Design review: a minibinder against the DUF4878 domain-containing protein of Polaribacter

The target is a DUF4878 domain-containing protein from Polaribacter, and the site under review sets a mixed chemical problem. Two exposed phenylalanines, with a leucine close by, want greasy partners shielded from water. Around them lies a dense ring of lysines, arginines, aspartate and glutamates, where each charge on the binder can find either a partner or a rival. A binder here has to cover the aromatic patch and get the signs right around its rim. Nothing has been tested at the bench: the structures and the effects on binding are all a model's predictions.

Target sequence: MSCGSKQLSKDEAKSIINQCQEKSGKVIFKTNKYTYGIIDIPDSSSANFSNFLDKHKKMEELGFVSINDTKKDKREFGKSKNGMIEISLESKGKEYLAGRVENLFGKLSAQFKSCEYKISDIVEIQEIPDRNEAKVKVAFERYNEIPFFEESNEKSNPKEIIKTITFRKTTDGWKLCD

Starting binder sequence: GETFHLRNAKGEVELVVEVPPELGDLLVQYQDLGAQDSPDLFAELKERLEEYRDMTPAQRRKVRRELRAHLRQRQQQ

Computed backbone of the complex, before any changes:
């Protein structure tokens, strides 16, 4: 009976990572902040006005939110210079909620799932024989971009993520998630 | 009331307002948490403070209550 693989190959490492991901059901994902609820309409002359309209209308078209301007008549404090709208999160949008909802004067914000990542390459394998370990540098690429994804948000939703994962050498071979 | 100086991220005073001590304490806590480094939050605080004098007593109490609740949310993160 052979003691597991003496050398961890890139193909074997990739296979083990995929098997662990499938078994756990865990997918690497990132989030973006989305603001909704009761919102003051920005000044139409500002650069923010176009982004405000485009983003919320796109989300409404996809069924993630509903936009209703009747709340402008029920302002309890302060003064709205350009009116108010209410942006309500629909069931379809709630599926992507990924954190606590922050509430300030009816203005809501939270992190929403925006994209997922899958393994694209095994960059490097560094075996550490003294510890029966291997440090595996793995590249994950962005895929499955959800409507909360914003292409310009490279810091929060990078195109590629690099992670170092430690494999253990056992008598049954290289292991990761057991 | 107390005089509160609302400072932006560069330390420049953008607003000087008279507020009751309990609101002043909340605003200091917001600044200690770096509210001036969040453009959206800073703008919201500034706008509410600019309107505070013209609010009714009931509106002022609601503003303070909501600021306190929101501050607790941020402190728990």
């Amino acid at each position: 009976m052979s003691c597991g693989s003496k050398q961890l190959s890139k193909d074997e490492a990739k296979s083990i990572i995929n098997q662990c991901q499938e078994k756990s059901g865990k997918v690497i994902f990132k989030t973006n902040k989305y603001t909704y609820g009761i919102i003051d309409i920005p000044d139409s002359s500002s650069a923010n006005f176009s982004n405000f309209l485009d983003k919320h209308k796109k989300m409404e078209e996809l069924g993630f939110v509903s936009i209703n301007d009747t709340k402008k008549d029920k302002r309890e404090f302060g003064k709205s210079k350009n009116g108010m709208i209410e942006i309500s999160l629909e069931s379809k949008g709630k599926e992507y909620l990924a954190g606590r909802v922050e509430n300030l004067f009816g203005k809501l914000s939270a992190q929403f799932k925006s994209c997922e990542y899958k393994i694209s390459d095994i960059v490097e394998i560094q075996e550490i024989p003294d510890r029966n370990e291997a440090k595996v540098k793995v590249a994950f690429e962005r895929y499955n971009e959800i409507p909360f994804f914003e292409e310009s948000n490279e810091k929060s939703n990078p195109k590629e993520i690099i992670k170092t994962i430690t494999f253990r050498k056992t008598t049954d071979g290289w292991k990761l998630c057991d | 009331g107390e005089t509160f100086h609302l400072r932006n991220a560069k330390g420049e005073v953008e607003l000087v307002v008279e507020v009751p001590p309990e609101l002043g304490d909340l605003l200091v806590q917001y600044q200690d948490l770096g509210a001036q480094d969040s453009p959206d939050l800073f703008a919201e605080l500034k706008e509410r403070l600019e309107e505070y004098r013209d609010m009714t007593p009931a509106q002022r109490r609601k503003v303070r209550r909501e600021l306190r609740a929101h501050l607790r949310q941020r402190q728990q993160q």

On the target, the greasy patch is F77, L104 and F105. The charged rim includes K33, D40, R75, E76, K79, R100, E102 and K107. The starting binder, which is the first working design, meets this surface mainly with its second and third helices. M55, V63 and L67 of the binder lie against the phenylalanines, while K62 pairs with target E76 and R74 with target E102.

The first mutant combines D54E, E66N and Q76E. In the working design, D54, at the end of helix 2, has no steady target contact. E66, in helix 3, hydrogen-bonds to the backbone of target F105 and lies against that residue, and Q76 hydrogen-bonds to target R100. Let's talk about the three edits together: they are predicted to hurt binding badly, and the working design stays. The model gives no trustworthy placement for the mutant, so there are no new contacts to read. Asparagine is shorter than glutamate and may not keep E66's contacts, but the edits came together and none can be singled out.

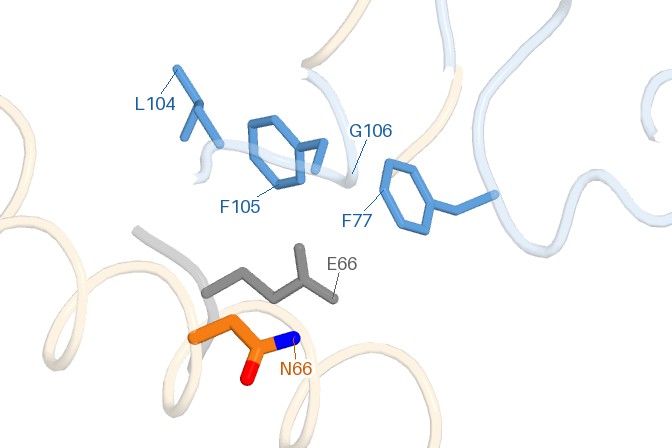
The E66N edit laid onto the earlier design's pose, near target F77, L104 and F105, with the old side chain gray, the new one orange and the target's residues blue. Throughout, dashed lines are the polar contacts of just the one model drawn; the discussion ignores those that don't recur across predictions.

The next mutant carries D54N alone, at the same helix 2 position, where the aspartate touches nothing steadily on the target. It seems that the D54N mutant binds the target less strongly than the working design, by the model's estimate, so the edit is dropped. Its placement is again uncertain. The edit removes a negative charge, but the contacts don't explain why that should matter.

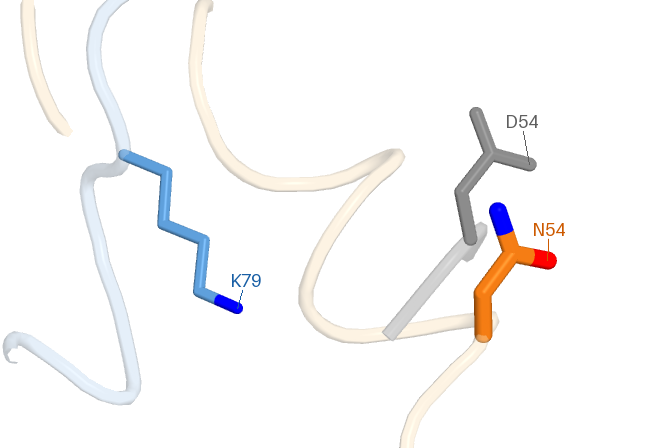
The D54N edit, with target K79 drawn.

E44D shortens an acid in helix 2. E44 of the working design lies against target L104 and F105. If E44D goes ahead, the working design is expected to be merely matched as a binder, so it stays. D44 keeps its contact with L104, loses F105 and forms a salt bridge with target K107. Elsewhere, binder D40 pairs with target K33, while binder H70 no longer rests on target E102. The likely reading is that the added charge pairing and the lost packing roughly cancel, since the acid itself is kept.

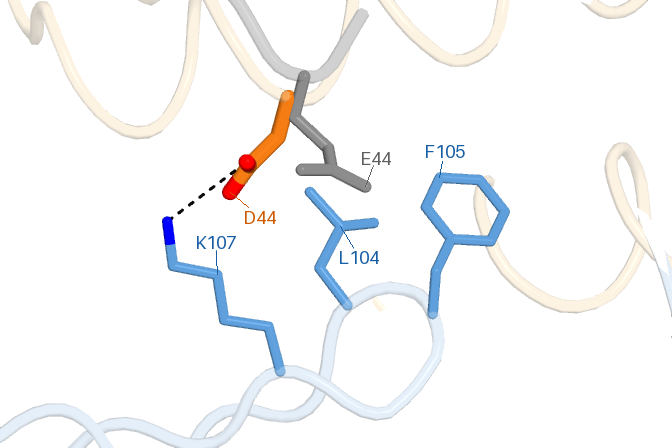
The E44D edit beside target L104, F105 and K107.

R53Q swaps a positive side chain for a neutral polar one near the end of helix 2, where R53 has no steady contact with the target. In the model, R53Q renders the binder stickier toward the target, and the edit is carried forward. Q53 makes no steady contact either. The changes lie elsewhere: binder D40 now hydrogen-bonds to target T35 and lies against it, and binder L41 reaches target E102, while E44 loses L104, L67 loses F105 and H70 loses its hydrogen bond to E102. That mixed exchange doesn't explain the gain.

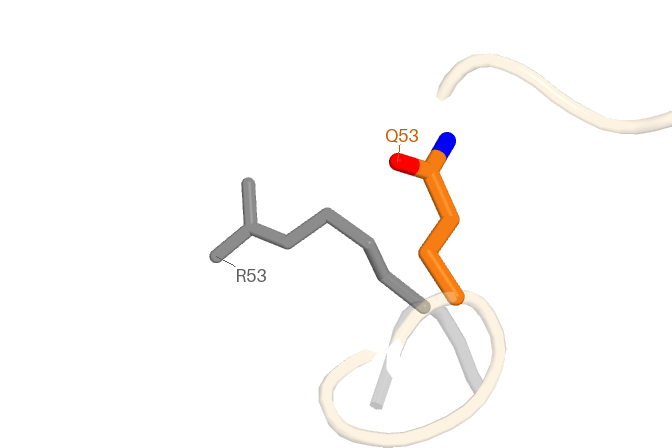
The R53Q edit, with the old binder laid onto the new pose and no target residue close enough to draw.

S38D places an acid in the loop just before helix 2. S38 sits only loosely near target K33, E102 and S109. Let's talk about S38D: it is predicted to hurt binding, and the working design stays. D38 does form a salt bridge with K33, and binder E44 and L67 regain L104 and F105. In exchange, binder D40 loses T35 and L41 loses E102. One plausible reason is that target E102, also acidic, makes this a poor spot for a lone extra negative charge.

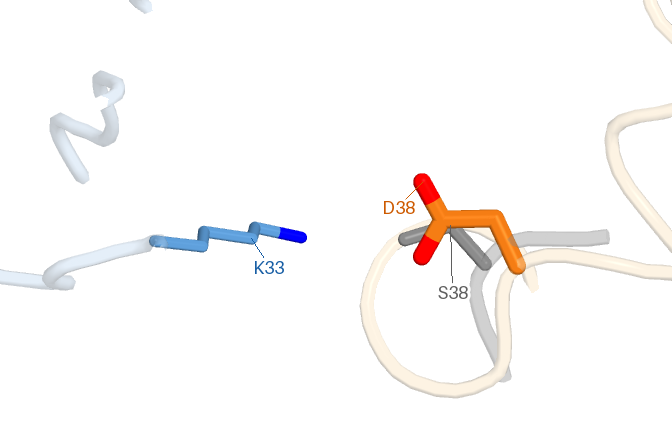
The S38D edit near target K33, with the old binder laid onto the new pose.

E50K reverses a charge in helix 2, at a position with no steady target contact. It seems that the E50K mutant binds the target more strongly than the working design, at least as modelled, so the edit is kept. K50 still touches nothing steadily. The one listed change is that binder E47 no longer sits close to target D40, a pair of like charges. Relief of that repulsion may contribute, though it is thin evidence.

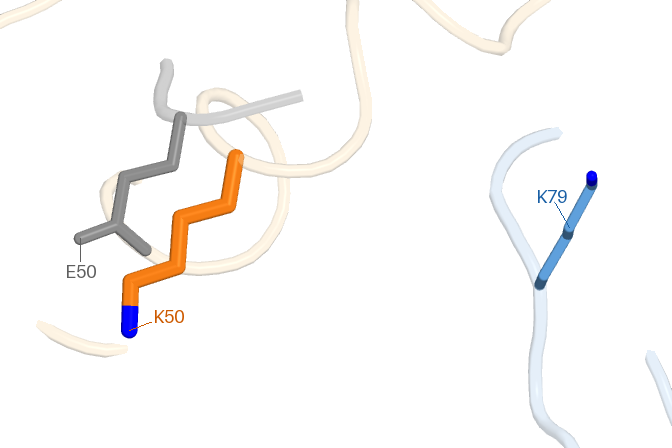
The E50K edit, with target K79 drawn.

S38D now returns on the improved background, where S38 hydrogen-bonds to target E102. If S38D goes ahead, the working design is expected to remain the better binder by a wide margin, so the serine stays. D38 loses that hydrogen bond and only grazes K33. Binder E44, L67 and H70 pick up L104, F105 and E102 respectively, but D40 again lets go of T35 and L41 of E102. Swapping a neutral partner of E102 for a second acid is a likely part of the cost.

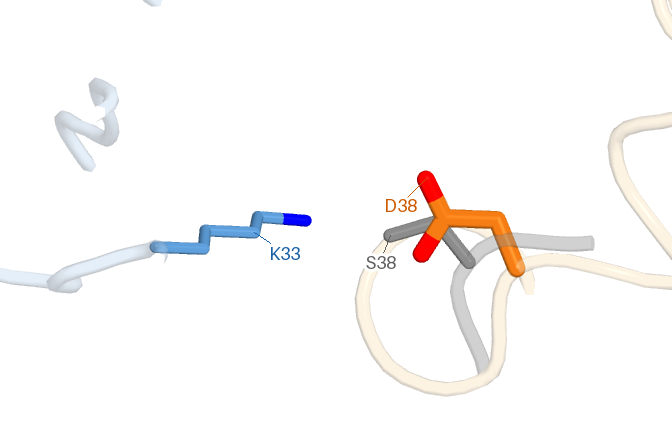
The S38D edit on the later background near target K33, with the old binder laid onto the new pose.

H70Y puts a larger aromatic ring in helix 3. H70 hydrogen-bonds to the backbone of target N103 and lies against L104. In the model, H70Y renders the binder no more or less sticky toward the target, and the working design is unchanged. Y70 gives up the hydrogen bond, keeps L104 and adds contact with E102. Broader aromatic contact probably makes up for the lost polar one.

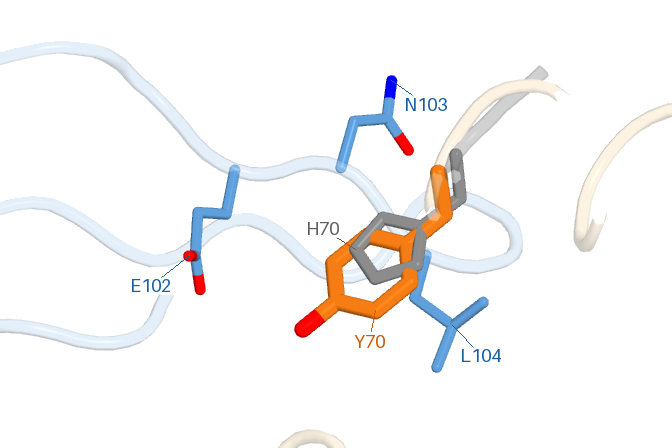
The H70Y edit beside target E102, N103 and L104.

F4K replaces a greasy ring with a charged chain in the binder's first strand, away from any steady target contact. Let's talk about F4K: it is predicted to hurt binding severely, and F4 stays. The mutant has no reliable placement, and because F4 doesn't touch the target, the contacts leave the drop unexplained.

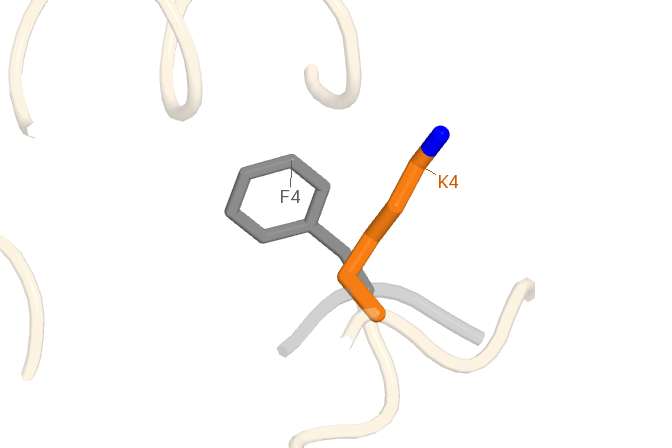
The F4K edit laid onto the earlier design's pose, with no target residue close enough to draw.

The next mutant joins F4K, S38D and H70Y. Before the change, F4 touches nothing on the target, S38 hydrogen-bonds to E102, and H70 holds the backbone of N103 and lies against L104. It seems that the triple mutant binds the target more strongly than the working design, as predicted, and all three edits go forward. K4 still makes no target contact. D38 pairs with K33 and hydrogen-bonds to S109, despite sitting near E102. Y70 hydrogen-bonds to E102 and covers N103 and L104. Binder D40 also pairs with K33, and Q77 hydrogen-bonds to E102, while L41 leaves E102. The new polar contacts fit the gain, but none of these edits helped alone, so the credit belongs to the set.

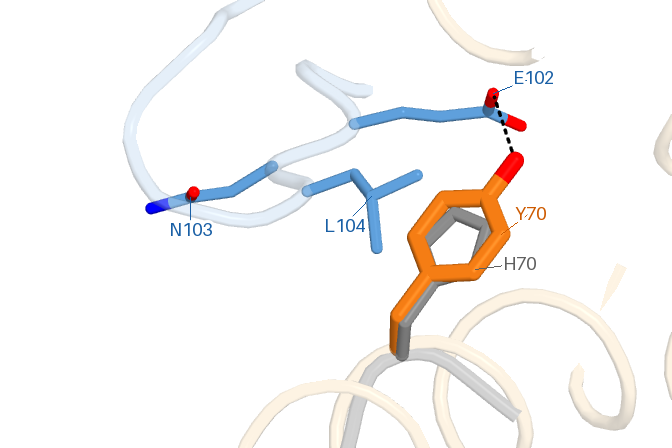
The H70Y edit within the triple mutant, beside target E102, N103 and L104.

E51M trades an acid in helix 2 for a greasy chain. E51 hydrogen-bonds to the backbone of target K79 and lies against G78. If E51M goes ahead, the working design is expected to remain the better binder, so E51 stays. M51 reaches F77 instead, but binder R48 loses its salt bridge with target D40 and E66 loses F77. Methionine cannot replace the side chain's hydrogen bond, and more grease on F77 doesn't seem to pay for it.

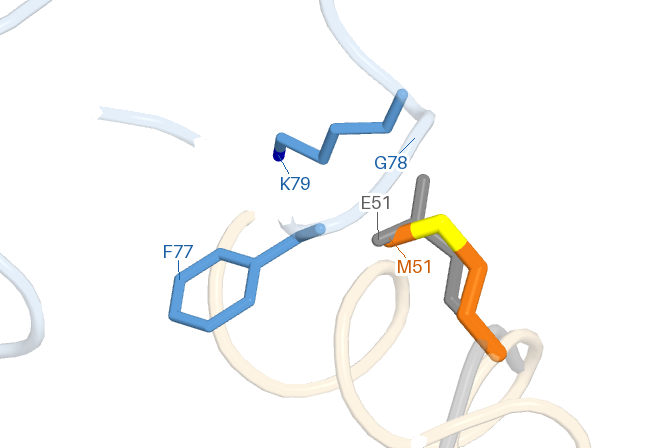
The E51M edit beside target F77, G78 and K79.

L41Y, E44G and E51Q all fall in helix 2. L41 lies against target L104, K107 and S109. E44 now pairs with target R75 and K107 and rests on F105, though it sits close to target D40. E51 holds K79's backbone and G78. In the model, the three edits render the binder far less sticky toward the target, and the working design stands. No placement is trustworthy. Glycine has no side chain to keep E44's charge pairs, a likely contributor, but the edits cannot be separated.

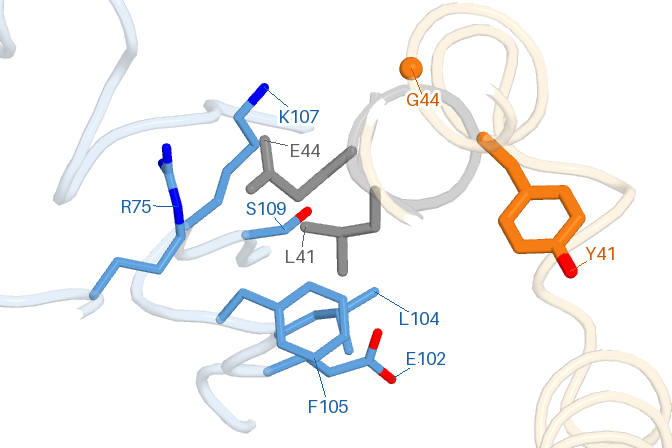
The E44G and L41Y edits laid onto the earlier design's pose, near target R75, L104, F105 and K107.

V63F enlarges a greasy residue in helix 3 that lies against both F77 and F105. Let's talk about V63F: it isn't predicted to change binding noticeably, and valine stays. F63 touches the same two phenylalanines, while E66 loses F77. The position stays greasy, which probably explains the even result.

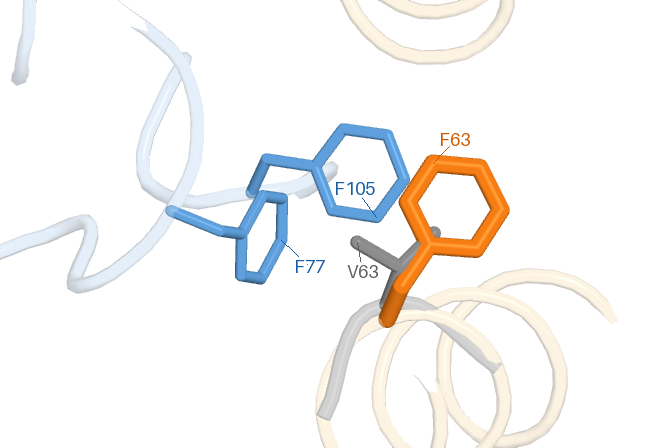
The V63F edit between target F77 and F105.

E51K, V63Y and E66Y come together. E51 holds K79's backbone and G78, while V63 and E66 both lie against F77 and F105. It seems that this mutant binds the target much less strongly than the working design, by prediction, and it is set aside. Its placement is unreliable. E51K puts a positive charge where an acid sat near target K79, which may repel, but the fault could lie with any of the three.

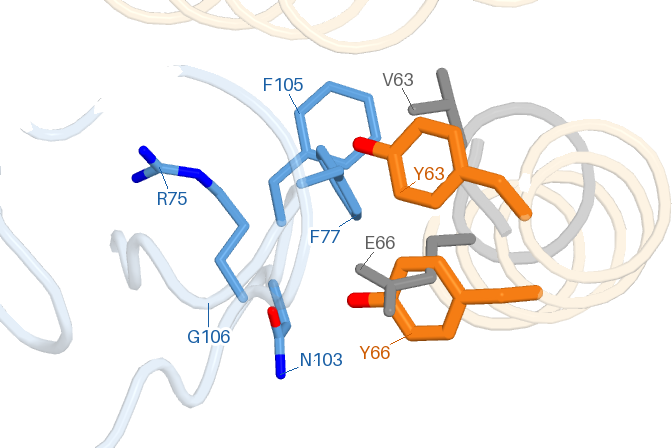
The V63Y and E66Y edits laid onto the earlier design's pose, near target F77 and F105.

L45S replaces a greasy helix 2 residue that lies against target F105. If L45S goes ahead, the working design is expected to be by far the better binder, so leucine stays. The mutant has no dependable placement. Serine is small and polar, a poor substitute for leucine against an aromatic ring.

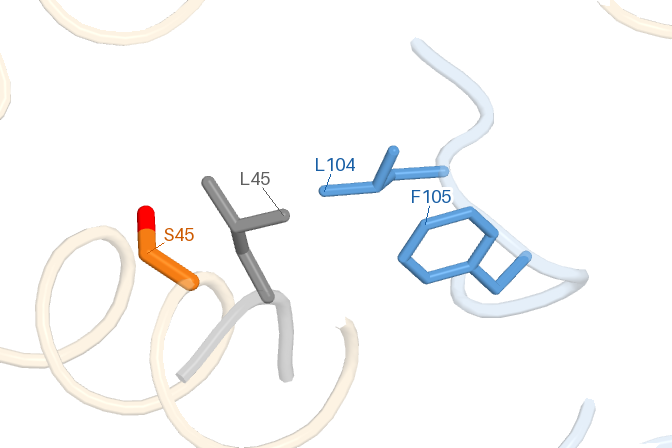
The L45S edit laid onto the earlier design's pose, beside target L104 and F105.

The best design overall is therefore the triple mutant built on R53Q and E50K, carrying F4K, S38D and H70Y as well. It is predicted to bind far better than the starting binder.

Final binder sequence: GETKHLRNAKGEVELVVEVPPELGDLLVQYQDLGAQDDPDLFAELKERLKEYQDMTPAQRRKVRRELRAYLRQRQQQ

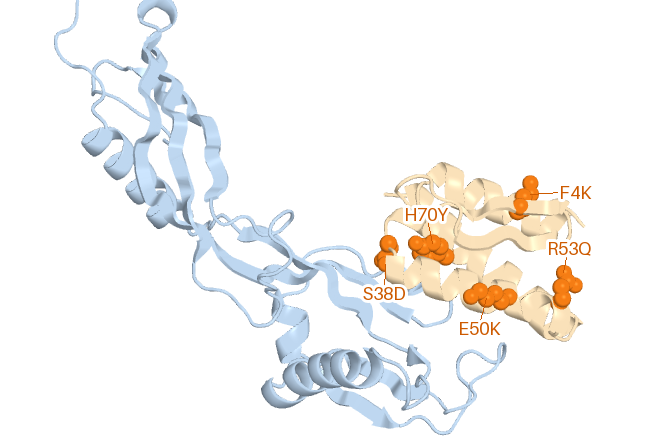
The whole final complex, with the target pale blue, the binder pale orange and the side chains that differ from the start shown as orange spheres.

What this target wants, as far as the predictions go, is a greasy center with a carefully signed rim. Against F77 and F105, they favor keeping L45 and a greasy residue at 63, where valine and phenylalanine do equally well; M55 and L67 serve the same patch but were never varied. L41 is best left alone, though tyrosine there was tried only in company. At 44 an acid suits the neighboring R75 and K107, and aspartate does about as well as glutamate. At 51 the glutamate that holds K79's backbone looks worth keeping, since methionine alone costs binding. E66 also seems worth preserving, but its replacements appeared only in groups.

Near K33 and E102, context decides. Aspartate at 38 is favored only alongside F4K and Y70, and hurts without them. Tyrosine at 70 is at least neutral. K62, R74, Q59 and Q73 supply charge pairs or hydrogen bonds along the rim and remain untested. The predictions advise against a polar residue at 45, a greasy one at 51, and treating residues that don't touch the target as free to change: 4, 50, 53 and 54 all shifted the predicted outcome without a steady contact of their own.